Minibinder variants against an HTH tetR-type domain-containing protein

The target is an HTH tetR-type domain-containing protein, from a family best known as bacterial transcriptional regulators.

Target sequence: MKQTSVADDVLRAALGLFAAQGYANTSVQQVVEAAGVTKGAMYHYFQSKDDLLFAIYDRMLTLQTDHLETIVARGEPVDATLRAACVDVIETSIDFLLEGTVFFRSVHMLSQPRQQEVTRRRRAYHDTFTALVEKGQAEGLYRTDIPRGVLVAHFFADVHYLPTWFSTDGPETKEQVAAQLTELFLTGVAAAPGRG

The site is mostly helical, with a short stretch of loop, and offers aromatic rings, small nonpolar residues and several arginines. The binder is a minibinder of 87 residues.

Starting binder sequence: GPKSPAERMIEALTDEELERFKKDLGLIFPEYAELSREDLVLLVRIAGPGGQLSRFIYYLANADESRLDPLEQRMLAIVRAAAARAS

Here is the predicted structure of the unmutated complex.
């Protein structure tokens, strides 16, 4: 039997309630009841609803940021690096599908300092990804007739759209979807034939 | 071919409205925050009416306003102002 902590039980319950009924409509009392813990036990780890919402995003952003940094640090050619980054962000976004749904609906409900922190981290992630496309353009691997920001925005639209249709019970696996969307993107950004 | 409603809306934004729209949109979708008007129009054209930005604009314009959050309400006000000028 898998051992869980009070913190993990509380976060799982909060995430489920935020997704099902919305952040504003969820009380601390509902969270602790769903988690099977006391308010006192929750307050040992999380002092507010804002702390719960932030902790959900912090786990997701930290994991995705750490993965991207590791991929970039391998020092591989830019096309291999971009492919790995694309596959990773799609797979981890599927792993955090429910968190992503809550994010789009609730990020403005965070306290101002936490909104700023989340925005800064997401911007930094995006800038690192965009820098890979820029490097590939400079090396002649990727097209330059479409601005890199447009290419990247188009890719992240596919990532952000995953919660609207992806199901773990559906016909495609996480790995198949990641491979298919990655191939679609890499084919779309490739420079014209004749690249040496 | 004819411009889509999203394309027309983006073109009809004042410079001030565009910057406010991008600031609010960037809280949700950071990839849009630094795109120029030309880049946003190109993105909408490439992605078509099924693309994320076009679908989000359609969502705002057609949602029950009382169910939109304050961030979405701010963006809807901008969309409405631009749509009124584009008609």
């Amino acid at each position: 039997m898998k051992q869980t902590s009070v913190a993990d039980d509380v976060l799982r319950a909060a995430l489920g309630l935020f997704a099902a009924q919305g952040y504003a409509n969820t009380s601390v009392q509902q969270v602790v009841e769903a988690a099977g813990v006391t308010k006192g036990a929750m307050y040992h780890y999380f002092q507010s609803k804002d702390d719960l919402l932030f902790a959900i995003y912090d786990r997701m952003l930290t994991l995705q940021t750490d993965h991207l940094e590791t991929i970039v640090a391998r020092g591989e050619p830019v096309d291999a690096t971009l492919r790995a980054a694309c596959v990773d962000v799609i797979e981890t976004s599927i792993d955090f599908l429910l968190e992503g749904t809550v994010f789009f609906r609730s990020v403005h409900m965070l306290s101002q300092p936490r909104q700023q922190e989340v925005t800064r981290r997401r911007r930094a992630y995006h800038d690192t990804f965009t820098a890979l496309v820029e490097k590939g353009q400079a090396e002649g691997l990727y097209r330059t007739d479409i601005p890199r920001g447009v290419l990247v925005a188009h890719f992240f639209a596919d990532v952000h759209y995953l919660p609207t249709w992806f199901s773990t019970d559906g016909p495609e696996t996480k790995e198949q979807v990641a491979a298919q969307l990655t191939e679609l993107f890499l084919t779309g950004v490739a420079a014209a034939p004749g690249r040496g | 071919g004819p411009k889509s409603p999203a394309e027309r809306m983006i073109e009809a934004l004042t410079d001030e409205e565009l910057e406010r729209f991008k600031k609010d949109l960037g809280l949700i979708f950071p990839e849009y925050a630094e795109l120029s008007r030309e880049d946003l129009v190109l993105l909408v054209r490439i992605a078509g009416p099924g693309g994320q930005l076009s679908r989000f604009i359609y969502y705002l314009a057609n949602a029950d306003e009382s169910r939109l959050d304050p961030l979405e309400q701010r963006m809807l006000a901008i969309v409405r102002a631009a749509a009124a000028r584009a008609s």

All structures and binding effects described here are inferred by computation, and none is experimentally observed. Each mutant is made from the running best, initially the starting design, and its mutations are carried forward only if it outperforms that design.

1. I46V+R55A shortens two binder side chains: I46 in helix 3, which rests against target I146, and R55 in helix 4, which lies against target Y161. The mutant underperforms the starting design in silico. Neither V46 nor A55 keeps a steady contact with the target, probably for lack of reach, though the cost cannot be assigned to either mutation alone.

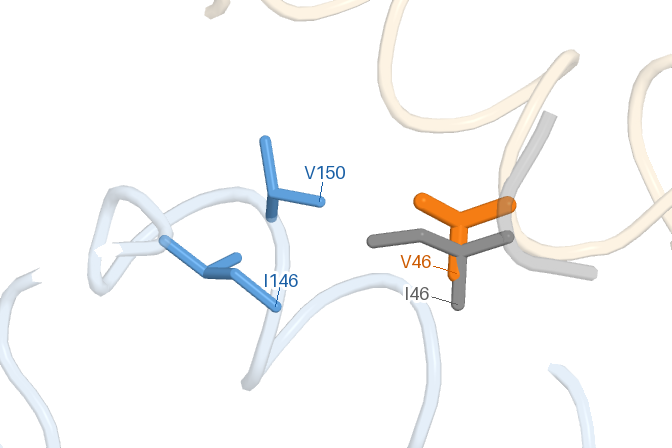
Binder I46V beside target I146 and V150, with the old side chain in gray, the new one in orange and target residues in blue. Throughout, dashed lines are the polar contacts of just the one model drawn; the text goes by what most predictions agree on, which may be fewer bonds.

2. P70E replaces a proline in binder helix 5 that has no lasting contact with the target. In silico, the mutant is about level with the running best, and proline stays. The glutamate finds no partner on the target either, which may be why the added charge matters so little.

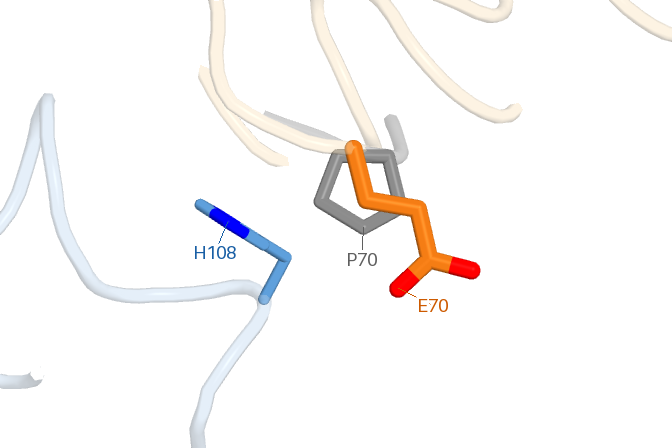
Binder P70E, shown with target H108.

3. F29W enlarges a binder loop residue whose ring sits against target F104 and H160. This mutant outperforms the starting design in silico and becomes the running best. W29 keeps the same partners, while binder L27 gains contact with target Q115 and binder Y32 loses contact with target A153. The broader indole ring plausibly covers the target's aromatic side chains more fully.

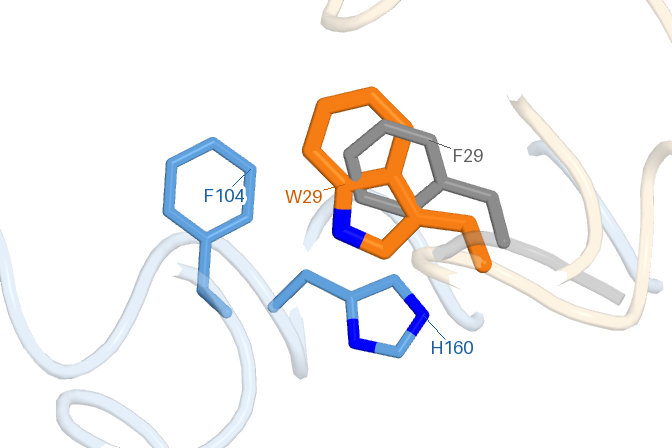
Binder F29W with target F104 and H160.

4. I46A cuts the helix 3 isoleucine that meets target I146 down to a methyl group. The result underperforms the running best by a wide margin in silico. Like valine in mutant 1, alanine makes no steady contact here, suggesting that the position needs a nonpolar side chain long enough to reach the target loop.

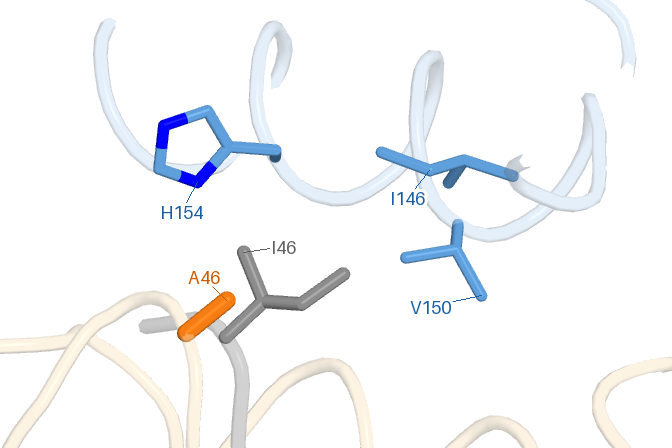
Binder I46A with target I146, V150 and H154.

5. E31D+D39L alters two acidic binder residues. E31, in a loop, lies against target H126, A153 and F156 and hydrogen-bonds to H160, while D39, in helix 3, touches target P147 and V150. In silico the pair underperforms severely. The binder can no longer be placed on the target with confidence, so its new contacts are unknown. Aspartate may be too short for the hydrogen bond, but the leucine could also be responsible.

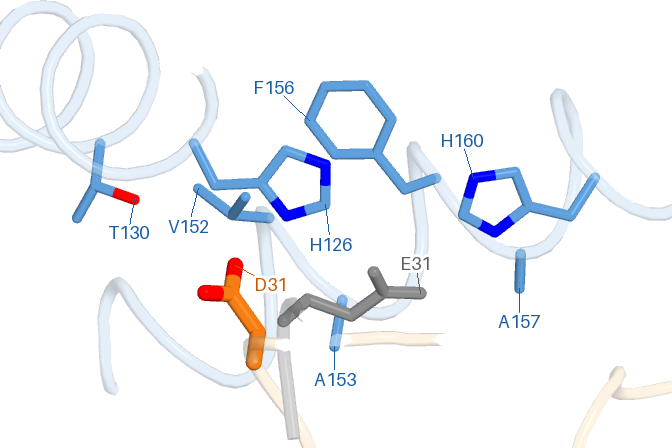
Binder E31D among target residues including H126, A153, F156 and H160.

6. L27W puts a large ring in binder helix 2, where leucine contacts target V107, H108 and Q115 and makes a backbone hydrogen bond to R122. The mutant greatly underperforms the running best in silico. W27 lies against target Q115, Q116 and T119, giving up V107, H108 and the R122 bond. It seems too bulky for the leucine's place, and new hydrogen bonds elsewhere, to target H160 and H108, do not compensate.

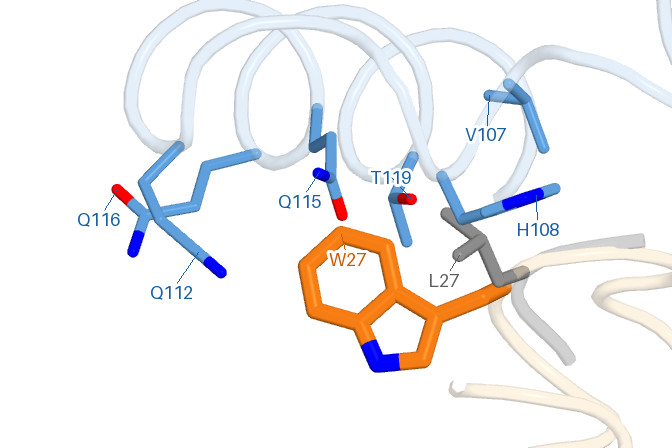
Binder L27W with target V107, H108, Q112, Q115, Q116 and T119.

7. D39N removes the charge from the helix 3 aspartate that touches target P147 and V150. It performs much like the running best in silico and is not kept. N39 has the same partners, and binder E34 gains a packing contact with target R123. The charge appears dispensable, as might be expected beside nonpolar neighbours.

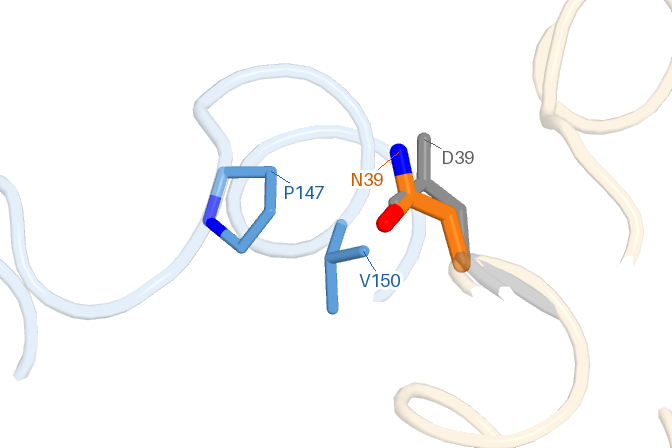
Binder D39N beside target P147 and V150.

8. Q52T places a shorter, branched side chain in binder helix 4, where glutamine leans on target A157 and H160. In silico, this mutant underperforms. T52 touches target A157 and Y161 but leaves H160. Elsewhere, binder Y32 regains target A153 and binder L27 loses target V107. Glutamine's longer reach toward the histidine may be what suits this position.

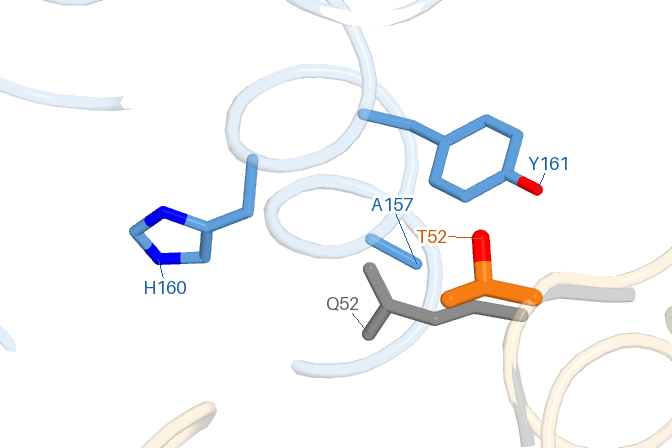
Binder Q52T with target A157, H160 and Y161.

9. R55M substitutes an uncharged chain for the helix 4 arginine, which in the running best both lies against target Y161 and hydrogen-bonds to it. The two designs are roughly tied in silico, so arginine remains. M55 only grazes the tyrosine, and binder E34 picks up packing against target R123. The arginine's hydrogen bond therefore seems to contribute little.

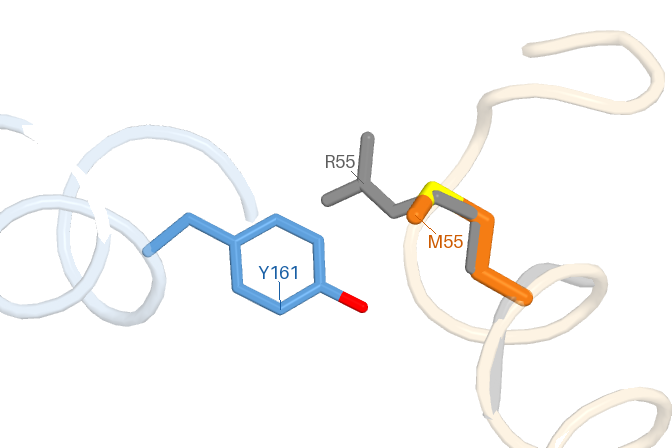
Binder R55M beside target Y161.

10. L35F introduces a ring at a binder loop position that sits against target G149. The mutant underperforms the running best in silico. F35 spreads over target G149, V150 and A153, and binder W29 and Q52 gain hydrogen bonds to target H160, but binder L27 loses its packing against target V107, H108 and Q115. The added bulk may shift the binder, improving one part of the interface at the expense of another.

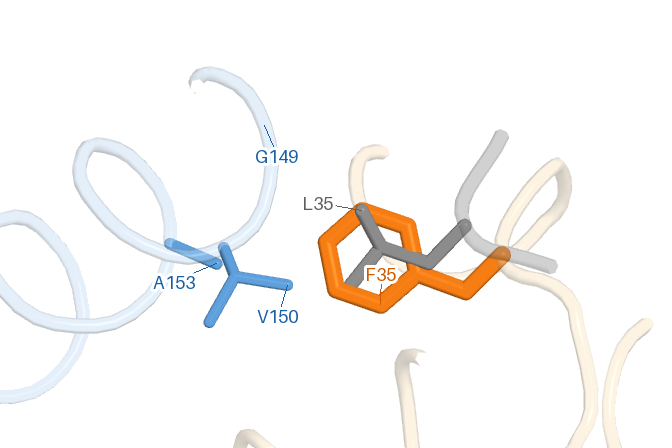
Binder L35F with target G149, V150 and A153.

11. L71H exchanges the helix 5 leucine that touches target H108 for a more polar ring. Performance in silico is essentially unchanged, and the running best keeps its leucine. H71 meets the same target histidine, so this contact apparently does not require an aliphatic side chain.

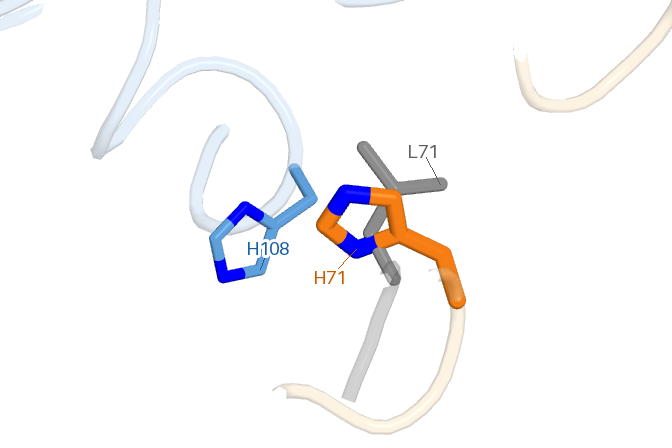
Binder L71H beside target H108.

12. F56Y+L76A adds a hydroxyl to binder F56 in helix 4, which only brushes target F104, and trims binder L76 in helix 5, which has no steady target contact. Together they outperform the running best in silico, and both are carried forward. Y56 now settles against target F104, while A76 makes no lasting contact. The closer meeting of the rings is a plausible reason, but neither mutation is tested alone.

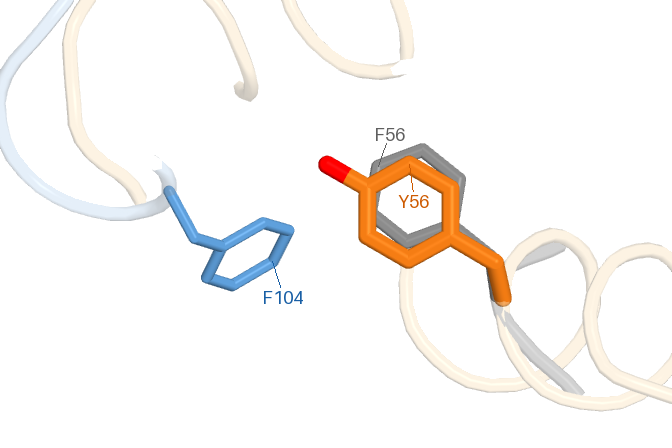
Binder F56Y beside target F104.

13. Y32L removes the ring from a binder loop residue that rests on target A153 in the running best. The mutant underperforms heavily in silico. L32 scarcely reaches the alanine, and binder D69 and L71 both lose contact with target H108. Tyrosine may be needed to fill the space above so small a target residue, and perhaps to hold the binder at a suitable angle.

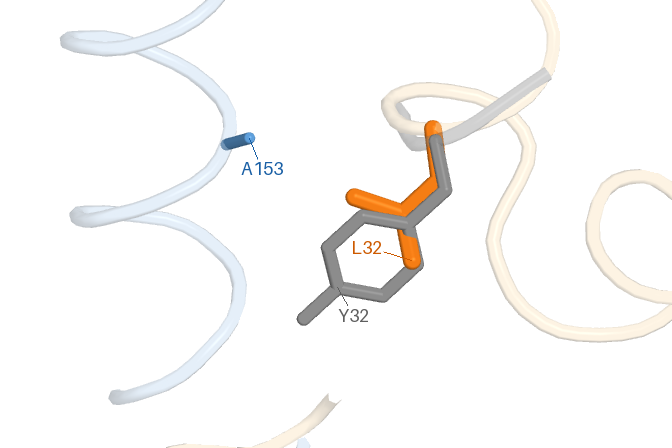
Binder Y32L beside target A153.

14. L43R brings a positive charge to binder helix 3, where leucine nestles against target V150, A153 and H154. In silico, it underperforms the running best by a large margin. R43 touches the same residues, so the contacts alone do not explain the drop. A likely cause is the cost of stripping water from a charged group against a mostly nonpolar patch.

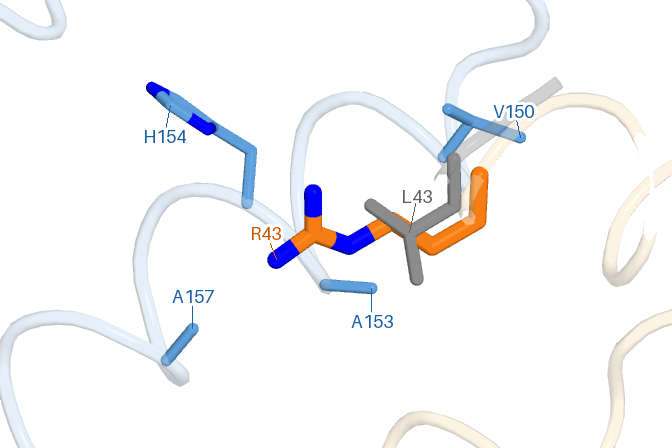
Binder L43R with target V150, A153, H154 and A157.

15. A47P+Y56R changes binder A47 in helix 3, which lightly touches target H154, and binder Y56, which lies against target F104. This combination strongly underperforms in silico. P47 still only skims the histidine, R56 has no steady target contact, and binder R55 stops packing against target Y161. The lost aromatic contact, a helix strained by proline, or both could account for the result.

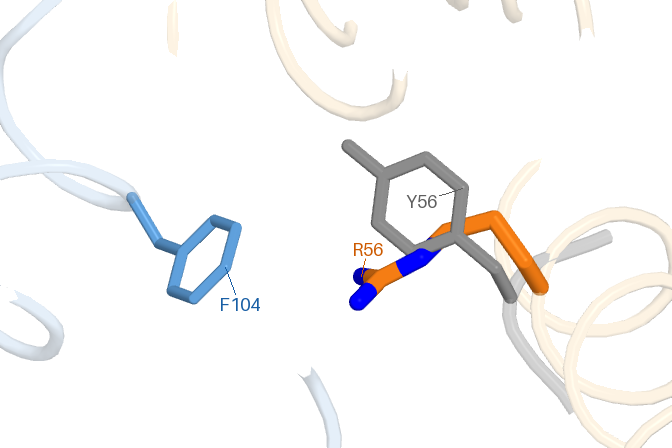
Binder Y56R, shown with target F104.

16. W29F returns phenylalanine to the binder loop position where tryptophan contacts target F104 and H160. The reversal underperforms the running best in silico. F29 keeps those partners, so the difference presumably lies in how much surface the ring covers. This agrees with mutant 3 and shows that the predicted preference for tryptophan holds with binder Y56 and A76 present.

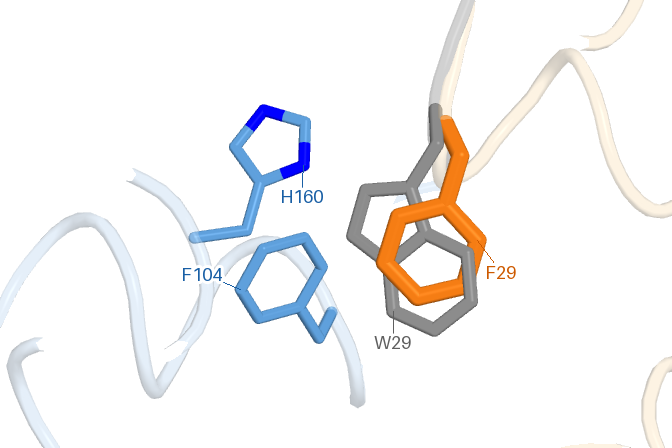
Binder W29F with target F104 and H160.

17. R55F+D69P replaces the helix 4 arginine that touches and hydrogen-bonds to target Y161, along with a binder loop aspartate that rests against target H108. In silico, the double mutant underperforms. F55 makes no steady target contact, P69 stays against the histidine, and the salt bridge between binder E34 and target R123 disappears. Since methionine is tolerated at position 55, a poorly fitting ring or a stiffened loop seems a likelier cause than the missing hydrogen bond, though the mutations are not separated.

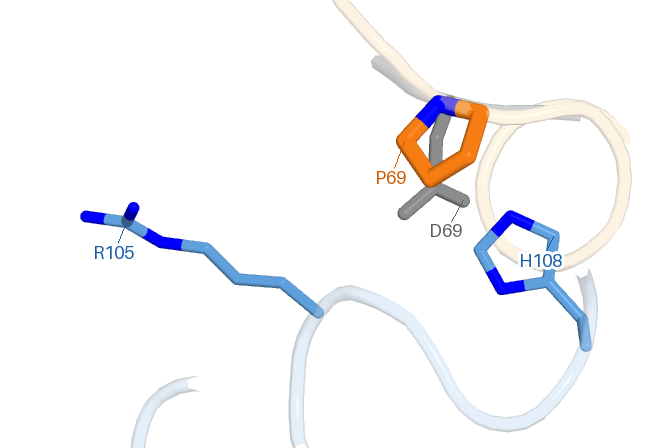
Binder D69P with target R105 and H108.

18. D69N turns that same loop aspartate, in contact with target H108, into a neutral amide. The mutant outperforms the running best in silico and takes its place. N69 still lies against the histidine, so no change of partners explains the gain. A neutral group of similar shape may simply be easier to shield from water at the interface.

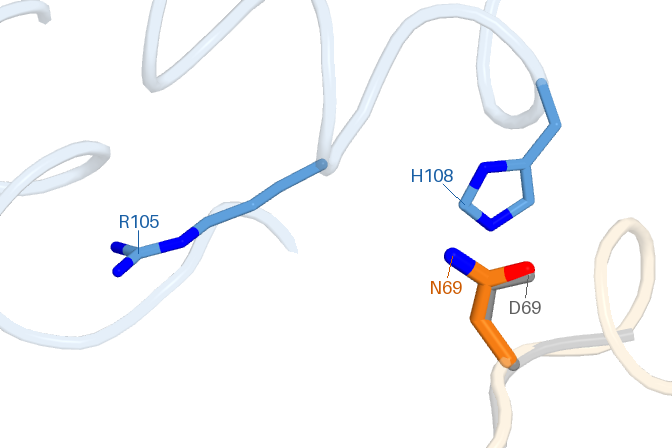
Binder D69N with target R105 and H108.

The best design overall is mutant 18, which carries F29W+F56Y+D69N+L76A relative to the starting design. It outperforms the start by a wide margin in silico, and its interface is predicted with confidence.

Final binder sequence: GPKSPAERMIEALTDEELERFKKDLGLIWPEYAELSREDLVLLVRIAGPGGQLSRYIYYLANADESRLNPLEQRMAAIVRAAAARAS

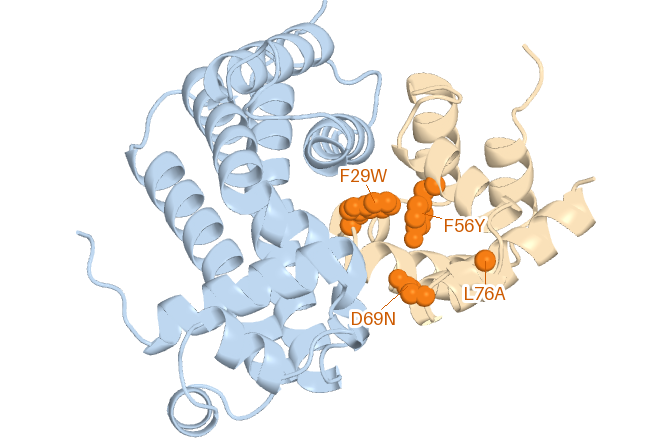
The whole final complex, with the target in pale blue, the binder in pale orange and the side chains that differ from the start as orange spheres.

The predictions favor a binder that covers target F104 and H160 with aromatic rings. Tryptophan at binder position 29 has the clearest support. Binder I28 and Y56 also meet target F104, although the benefit of tyrosine is seen only together with L76A. Nearby, binder Q52 is preferred to the shorter threonine. Binder E31 hydrogen-bonds to target H160 and is prudent to keep, although it is never changed alone.

Along the target stretch from I146 to H154, the predictions favor largely nonpolar side chains of well-matched size: binder Y32, L35, L43 and I46. Elsewhere, binder L27 fits against target V107, H108 and Q115, and both it and I28 make backbone hydrogen bonds to target R122. Beside target H108, asparagine is preferred to aspartate at binder position 69. There is some freedom at binder positions 39, 55, 70 and 71, where D39N, R55M, P70E and L71H each leave predicted binding about the same.

The changes to avoid in the binder, according to the predictions, are smaller side chains at 29, 32 or 46, bulky rings at 27 or 35, and a positive charge at 43. A side chain that touches more of the target is not necessarily favored, particularly when contacts elsewhere loosen to accommodate it.